# Minibinder variants against acyl-coenzyme A thioesterase THEM4 from Synergistota

Target sequence: MEKMPRSRGCFVCGSPEENRRSLGVEIFWNEEENRTEIRIHPDPTWCGYEGIVHGGIIASVFDDAMAWAVRKTIGSWAVTGEMSVRYLRPVQEGKEYVVEGRVDRLSGRKITTAARMADCSGKTVAEATALFIRMPGGGS

Starting binder: GKLMKEALALLREIVNKYFDEDDDDEDDFIEFEKREKEEDGKKKPYIYIRLRFKLKSGKMVDLEYDYRKNDPDNNKFIEKLRELLKQ

This is the structural model for those sequences.
């Protein structure tokens, strides 16, 4: 899988050296399945309730996974217009999870995306959909 | 691998050249969907791609393709995308 570069200063995939609050996750592109892939191993600094990862942290990882899928599929950056997250099971510190993001549809400036987080057994623990808006003149 | 990267690059060029960014009726679009098809008792994944847009001549293109790993028809899809970019 191709490793994505770190977005400068990003809270999710940015280098901790450039943003000490970054989660520092590494994002990969799975060409065969046309999706991003992120492996996370949450630590106590990700938690809202003791031992339980904050829902906002989960949402931020989904957002970045889908944003990179937009970058890889469409070739441009976009801003999140809306996101819906469904939390199905608690995400726990000290366990490993896989996050994936994909583009479902592009029309005009609207890009529809979806994301999923699974535990080590492959069971879905959370999922998201989002609408991204393509930046004017963006493409690289 | 390599062919999917090239297909995405060509699709981006089509979007840049032909799609109307202000199209409120959403006539121009690209869709992607992961699908499976059973062959010889085994499930084989593929990526469904649908591409709809208007050529400079005004002719509507509505193209569907099932992108499978190592399928020789993938080259024909790539060549079709290149041909559309010339119109």
């Amino acid at each position: 899988m191709e490793k994505m570069p770190r977005s400068r200063g990003c809270f999710v995939c940015g280098s901790p050296e450039e943003n000490r609050r970054s989660l520092g996750v590494e994002i990969f592109w799975n060409e065969e399945e046309n999706r991003t892939e992120i492996r996370i191993h949450p630590d106590p600094t990700w938690c809202g309730y003791e031992g339980i990862v904050h829902g906002g942290i989960i949402a931020s990882v989904f957002d970045d996974a889908m944003a990179w899928a937009v970058r890889k599929t469409i070739g441009s950056w976009a801003v999140t217009g809306e996101m819906s997250v469904r939390y199905l099971r608690p995400v726990q510190e000290g366990k490993e999870y896989v996050v994936e993001g994909r583009v479902d549809r592009l029309s005009g400036r609207k890009i529809t995306t979806a994301a999923r987080m699974a535990d080590c057994s492959g069971k879905t623990v959370a999922e998201a959909t989002a609408l991204f808006i393509r930046m004017p003149g963006g493409g690289s | 691998g390599k062919l999917m990267k090239e297909a995405l690059a060509l699709l981006r060029e089509i979007v840049n050249k032909y799609f109307d960014e202000d199209d409120d009726d959403e006539d121009d679009f690209i869709e992607f969907e992961k699908r499976e098809k059973e062959e010889d008792g085994k499930k084989k994944p593929y990526i469904y791609i649908r591409l709809r847009f208007k050529l400079k001549s005004g002719k509507m293109v509505d193209l569907e393709y099932d992108y499978r790993k190592n399928d020789p028809d993938n080259n024909k899809f790539i060549e079709k995308l290149r041909e559309l970019l010339k119109q």

All structures and binding outcomes here are computed predictions, with no measured affinities behind them.

## The first helix and the following loop

The first variant applied V15I/E21D/I30Y to the starting binder, the initial template. V15 had packed against target L106, E21 had salt-bridged target R109 and R134, and I30 had paired its backbone with L106. The combination was expected to reduce affinity. Y30 kept the pairing, but the binder shifted: I15 met target I74 instead, D21 lost the salt bridges, and binder R12 lost its hydrogen bond to the target K72 backbone. No single swap could be blamed.

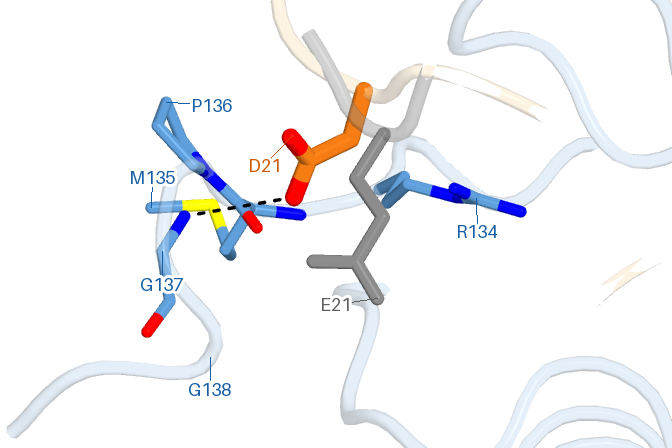
E21D near target R134 and P136, with the old binder overlaid on the new pose (old side chain gray, new orange, target blue). Here and below, any dashes link polar atoms that lie close in one sampled model; some don't hold up in repeat predictions, and the text doesn't count them.

L8E replaced a helix leucine that rested on target T73. This variant was expected to be a weaker binder. E8 only grazed target W29, N34, K72 and T73, so the carboxylate probably gave up nonpolar packing without finding a firm polar partner.

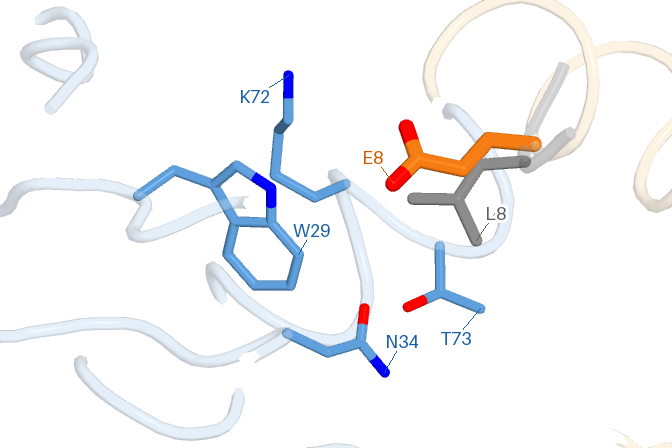
L8E beside target W29, N34, K72 and T73.

E21Q/D28E/K69L changed three loop residues: E21 with its arginine partners, D28 with a backbone hydrogen bond to target S107, and K69, salt-bridged to target E32. Predicted binding stayed about level, and the template was retained. Q21 and L69 still packed on R134 and E32, and E28 kept the backbone bond. The lost salt bridges may have been dispensable, or offset by a new one between binder D24 and target K110.

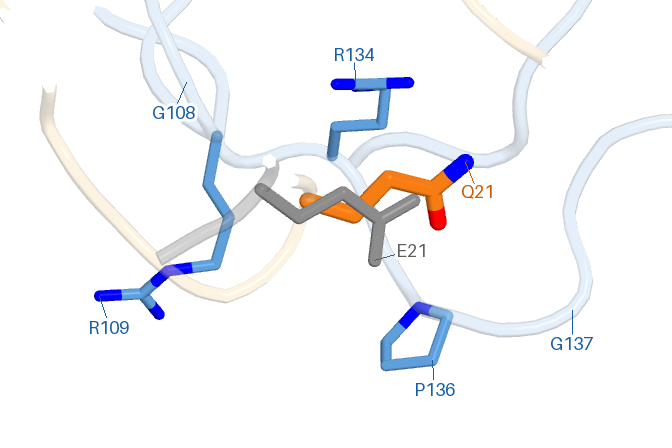
E21Q near target R109, R134 and P136.

E21P changed the glutamate between target R109 and R134 on its own. It was predicted to boost binding and became the template. P21 packed against R134 and P136, while binder L8 reached target W29, V15 reached I74, and G1 formed a backbone hydrogen bond to E32. Since aspartate and glutamine had also lost the salt bridges, the benefit likely came from proline's ring, which offers nonpolar surface and restricts the loop backbone.

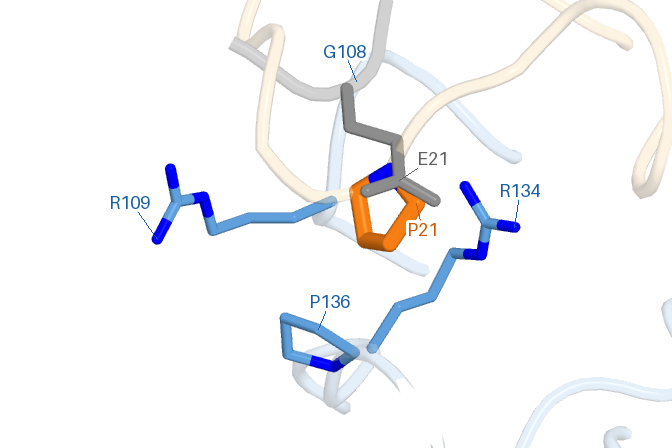
E21P with target R109, R134 and P136.

## Around target K72 to G75 and the binder's acidic loop

R12Q altered the helix arginine that hydrogen-bonded to the target K72 backbone and lay across T73, I74 and G75. The swap was predicted to diminish binding. Q12 bonded to the T73 backbone instead, and binder L8 and V15 lost W29 and I74. In this template, the shorter side chain may have seated the helix less well.

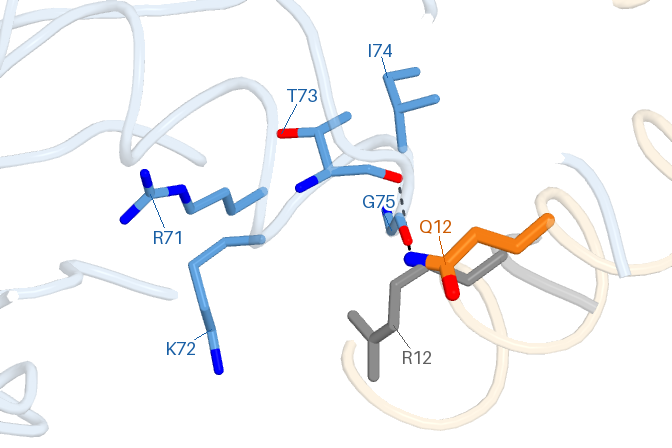
R12Q beside target K72, T73, I74 and G75.

R12V/I47R/K69Y changed that same arginine, along with I47, which packed on target E33 and N34, and K69, now only brushing target E32. A weaker binder was expected. R47 hydrogen-bonded to the E33 backbone and Y69 packed on E32, but V12 touched only I74. Valine's side chain cannot donate a hydrogen bond, a plausible cost, though the swaps were not separated.

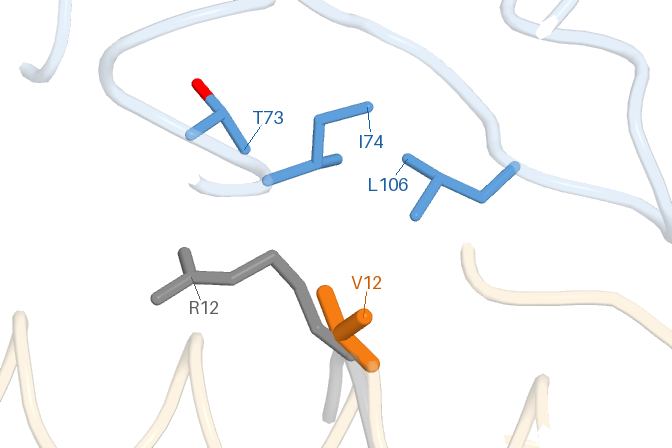
R12V near target T73, I74 and L106, with the old binder overlaid on the new pose.

D22K reversed the charge of a loop residue that scarcely reached target P136. Expected affinity hardly moved, so aspartate stayed. K22 packed on P136, and charge seemed to matter little here.

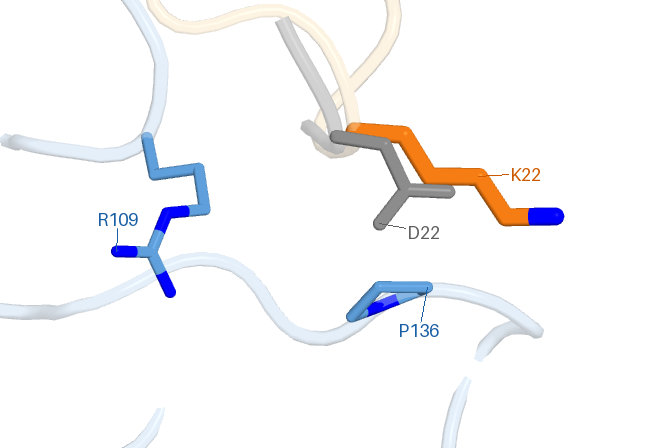
D22K near target R109 and P136.

R12E put an acid in place of the arginine bonded to the target K72 backbone. This was expected to reduce affinity sharply. E12 still lay on I74 and G75 but lost the hydrogen bond and the T73 contact. A carboxylate cannot donate to a backbone carbonyl and would probably be repelled by the carbonyls exposed at the end of this target helix.

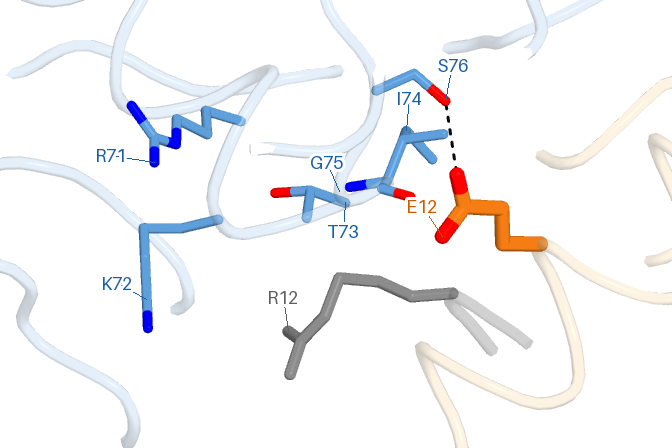
R12E beside target R71 through S76.

E26D shortened a loop residue that salt-bridged target K110 and bonded through its backbone to S107. The variant was predicted to diminish binding. D26 still engaged both partners, but binder F19 and P21 lost their contacts with target R134. Reaching K110 with a shorter side chain may have pulled the loop out of place.

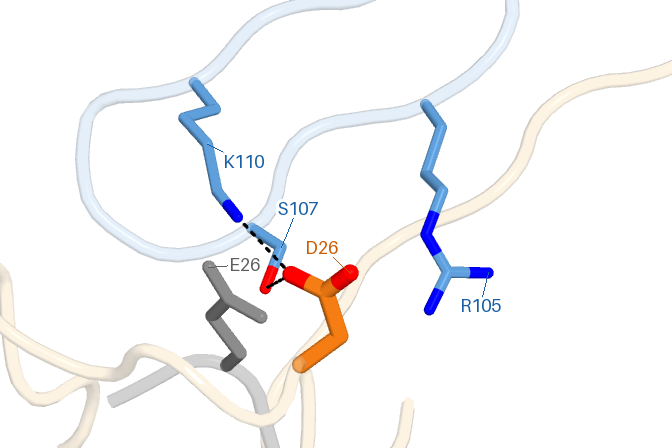
E26D with target R105, S107 and K110.

D28P replaced an aspartate that, in this template, only skimmed target L106, S107 and G108. It left predicted binding essentially unchanged and was not kept. P28 was equally peripheral, apparently with nothing to pack against.

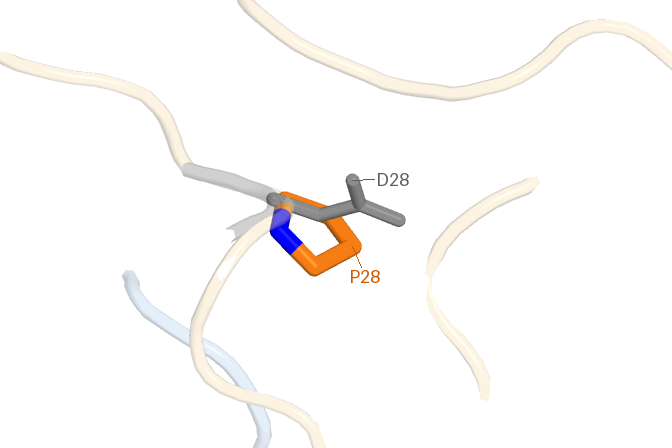
D28P, with no target residue close enough to be drawn.

## The N-terminus and the edge strand

G1A added a methyl group to the first residue, whose backbone hydrogen-bonded to target E32. The result was expected to be a much weaker binder. A1 lost that bond and barely reached target E31, while binder L8, V15 and F19 lost contacts with W29, I74 and R134. The contacts do not explain why so small a swap had so large an effect.

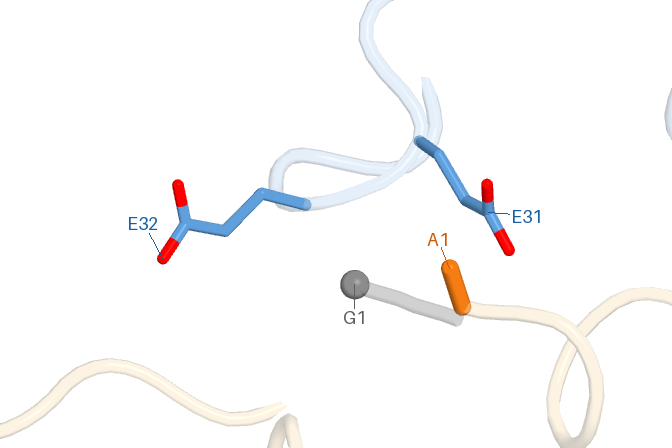
G1A near target E31 and E32.

In K2S/D22E/K34P, the old K2 and D22 had only light contact with target E31 and P136, respectively, while K34, on the binder's first strand, salt-bridged target E33. Together the swaps were expected to enhance affinity, and all three entered the template. S2 remained marginal, E22 packed on P136, and P34 traded the salt bridge for packing on target R102. Binder M4 also gained contact with target E31, and D28 regained its backbone bond to S107. Closer packing may have helped, but no swap could be credited alone.

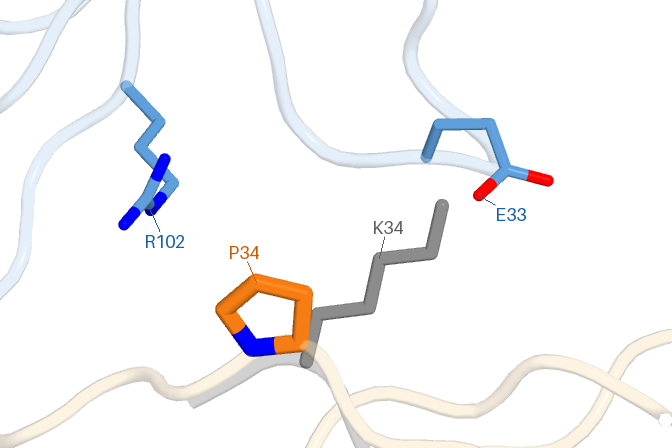
K34P between target E33 and R102.

## The helix face and neighbouring loop

R12L/E22Q/D25A changed the arginine on target K72 to G75, the glutamate on P136, and an aspartate at the fringe of S107 and G108. It was predicted to diminish binding greatly. L12 touched only I74, Q22 left P136, and A25 made no lasting contact. Leucine's inability to hydrogen-bond echoed the valine and glutamate variants, though the loop swaps may have contributed.

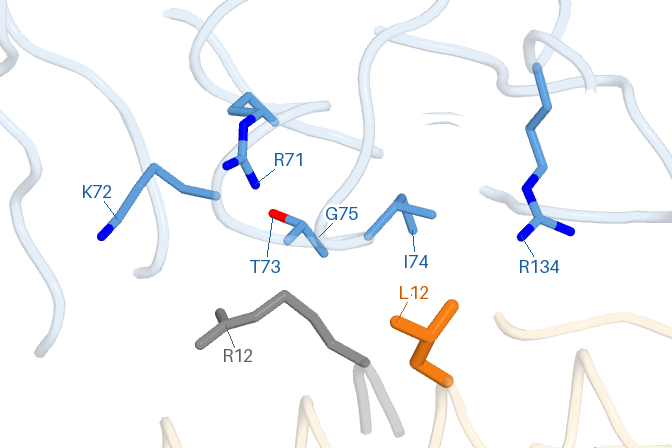
R12L beside target K72, T73, I74 and G75.

R12Q was then applied to the updated template, where arginine still bonded to the target K72 backbone and covered T73 to G75. This time no real change in affinity was expected, and R12 stayed. Q12 preserved all those contacts. The two glutamine variants together suggested that the bond to K72 mattered more than the positive charge.

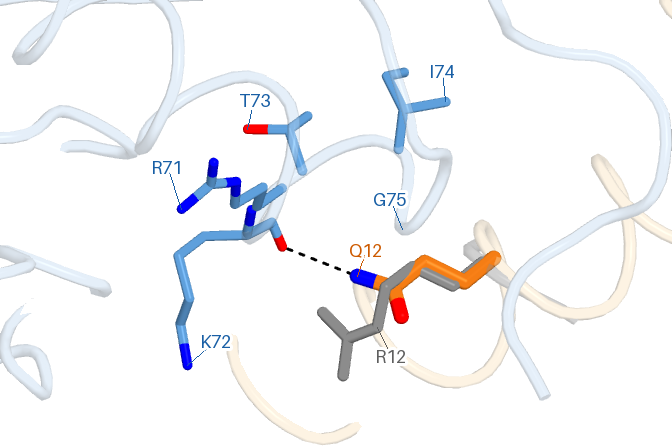
R12Q with target R71 through G75.

D23E lengthened a loop residue lying loosely beside target G108 and R109. The variant was expected to bind about as well as the template and was set aside. E23 was just as loosely placed, so the extra methylene apparently reached nothing useful.

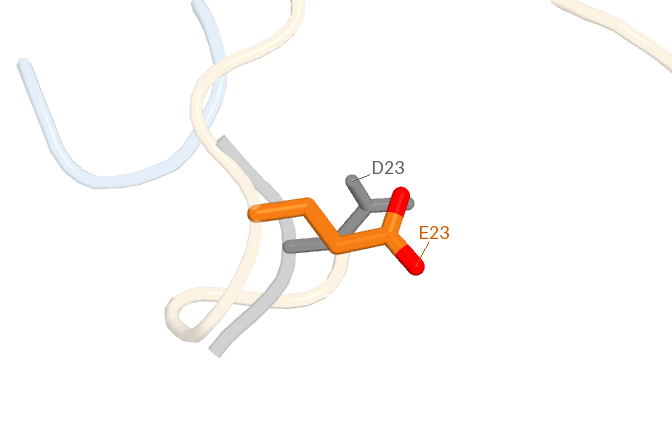
D23E, with no target residue near enough to be drawn.

V15I enlarged the helix valine packed on target I74 and L106. Predicted binding held steady, and valine remained. I15 touched the same residues, suggesting that this nonpolar patch accepted either size.

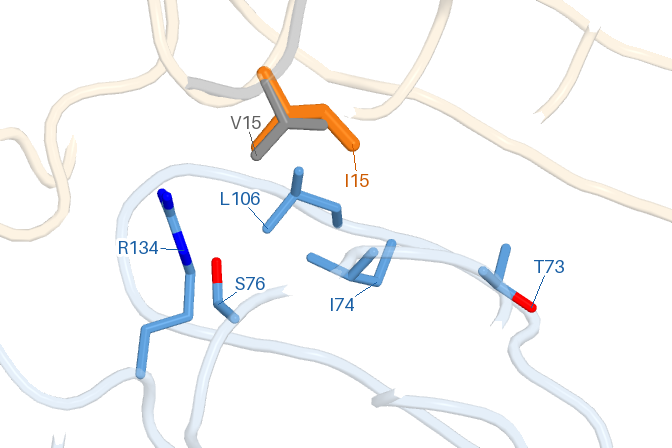
V15I with target I74, L106 and nearby residues.

## What the target favors

The best design carried K2S/E21P/D22E/K34P. It was expected to be a far stronger binder than the start, and its interface was predicted with confidence.

Final binder: GSLMKEALALLREIVNKYFDPEDDDEDDFIEFEPREKEEDGKKKPYIYIRLRFKLKSGKMVDLEYDYRKNDPDNNKFIEKLRELLKQ

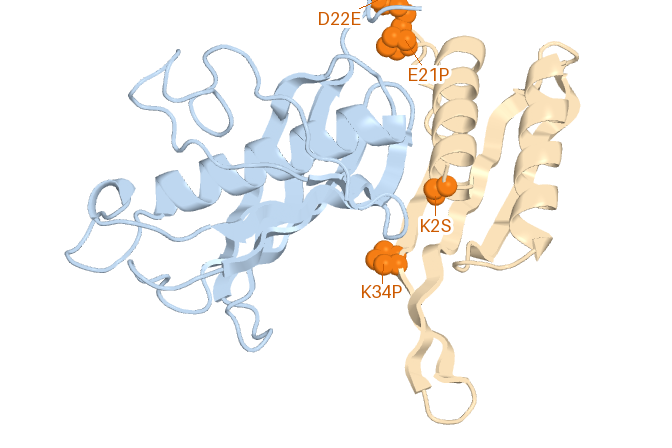
The final complex, with the target pale blue, the binder pale orange and side chains that differ from the start as orange spheres.

On the binder helix, the predictions favor a long hydrogen-bond donor at position 12, aimed at the target K72 backbone. Arginine served in both templates where glutamine was tried, glutamine in only one. They also favor nonpolar residues around it: leucine at 8 against target W29, and valine or isoleucine at 15 against I74 and L106.

The binder's first strand paired with the target through backbone bonds from I30 to L106 and F32 to D104. Binder F29 and F32 added aromatic packing, and binder E31 salt-bridged target R105, although these three were never varied. In the loop, the predictions favor proline at 21 against target R134 and a full-length glutamate at 26 for K110. S2, E22 and P34 were favored as a set, while positions 23 and 28 tolerated the swaps tried.

The predictions argue against acids at 8 or 12, aspartate at 26 and alanine at 1, and, less certainly, against purely nonpolar side chains at 12. Overall, this target appeared to reward backbone hydrogen bonds and close packing more than salt bridges, since both accepted variants gave some up.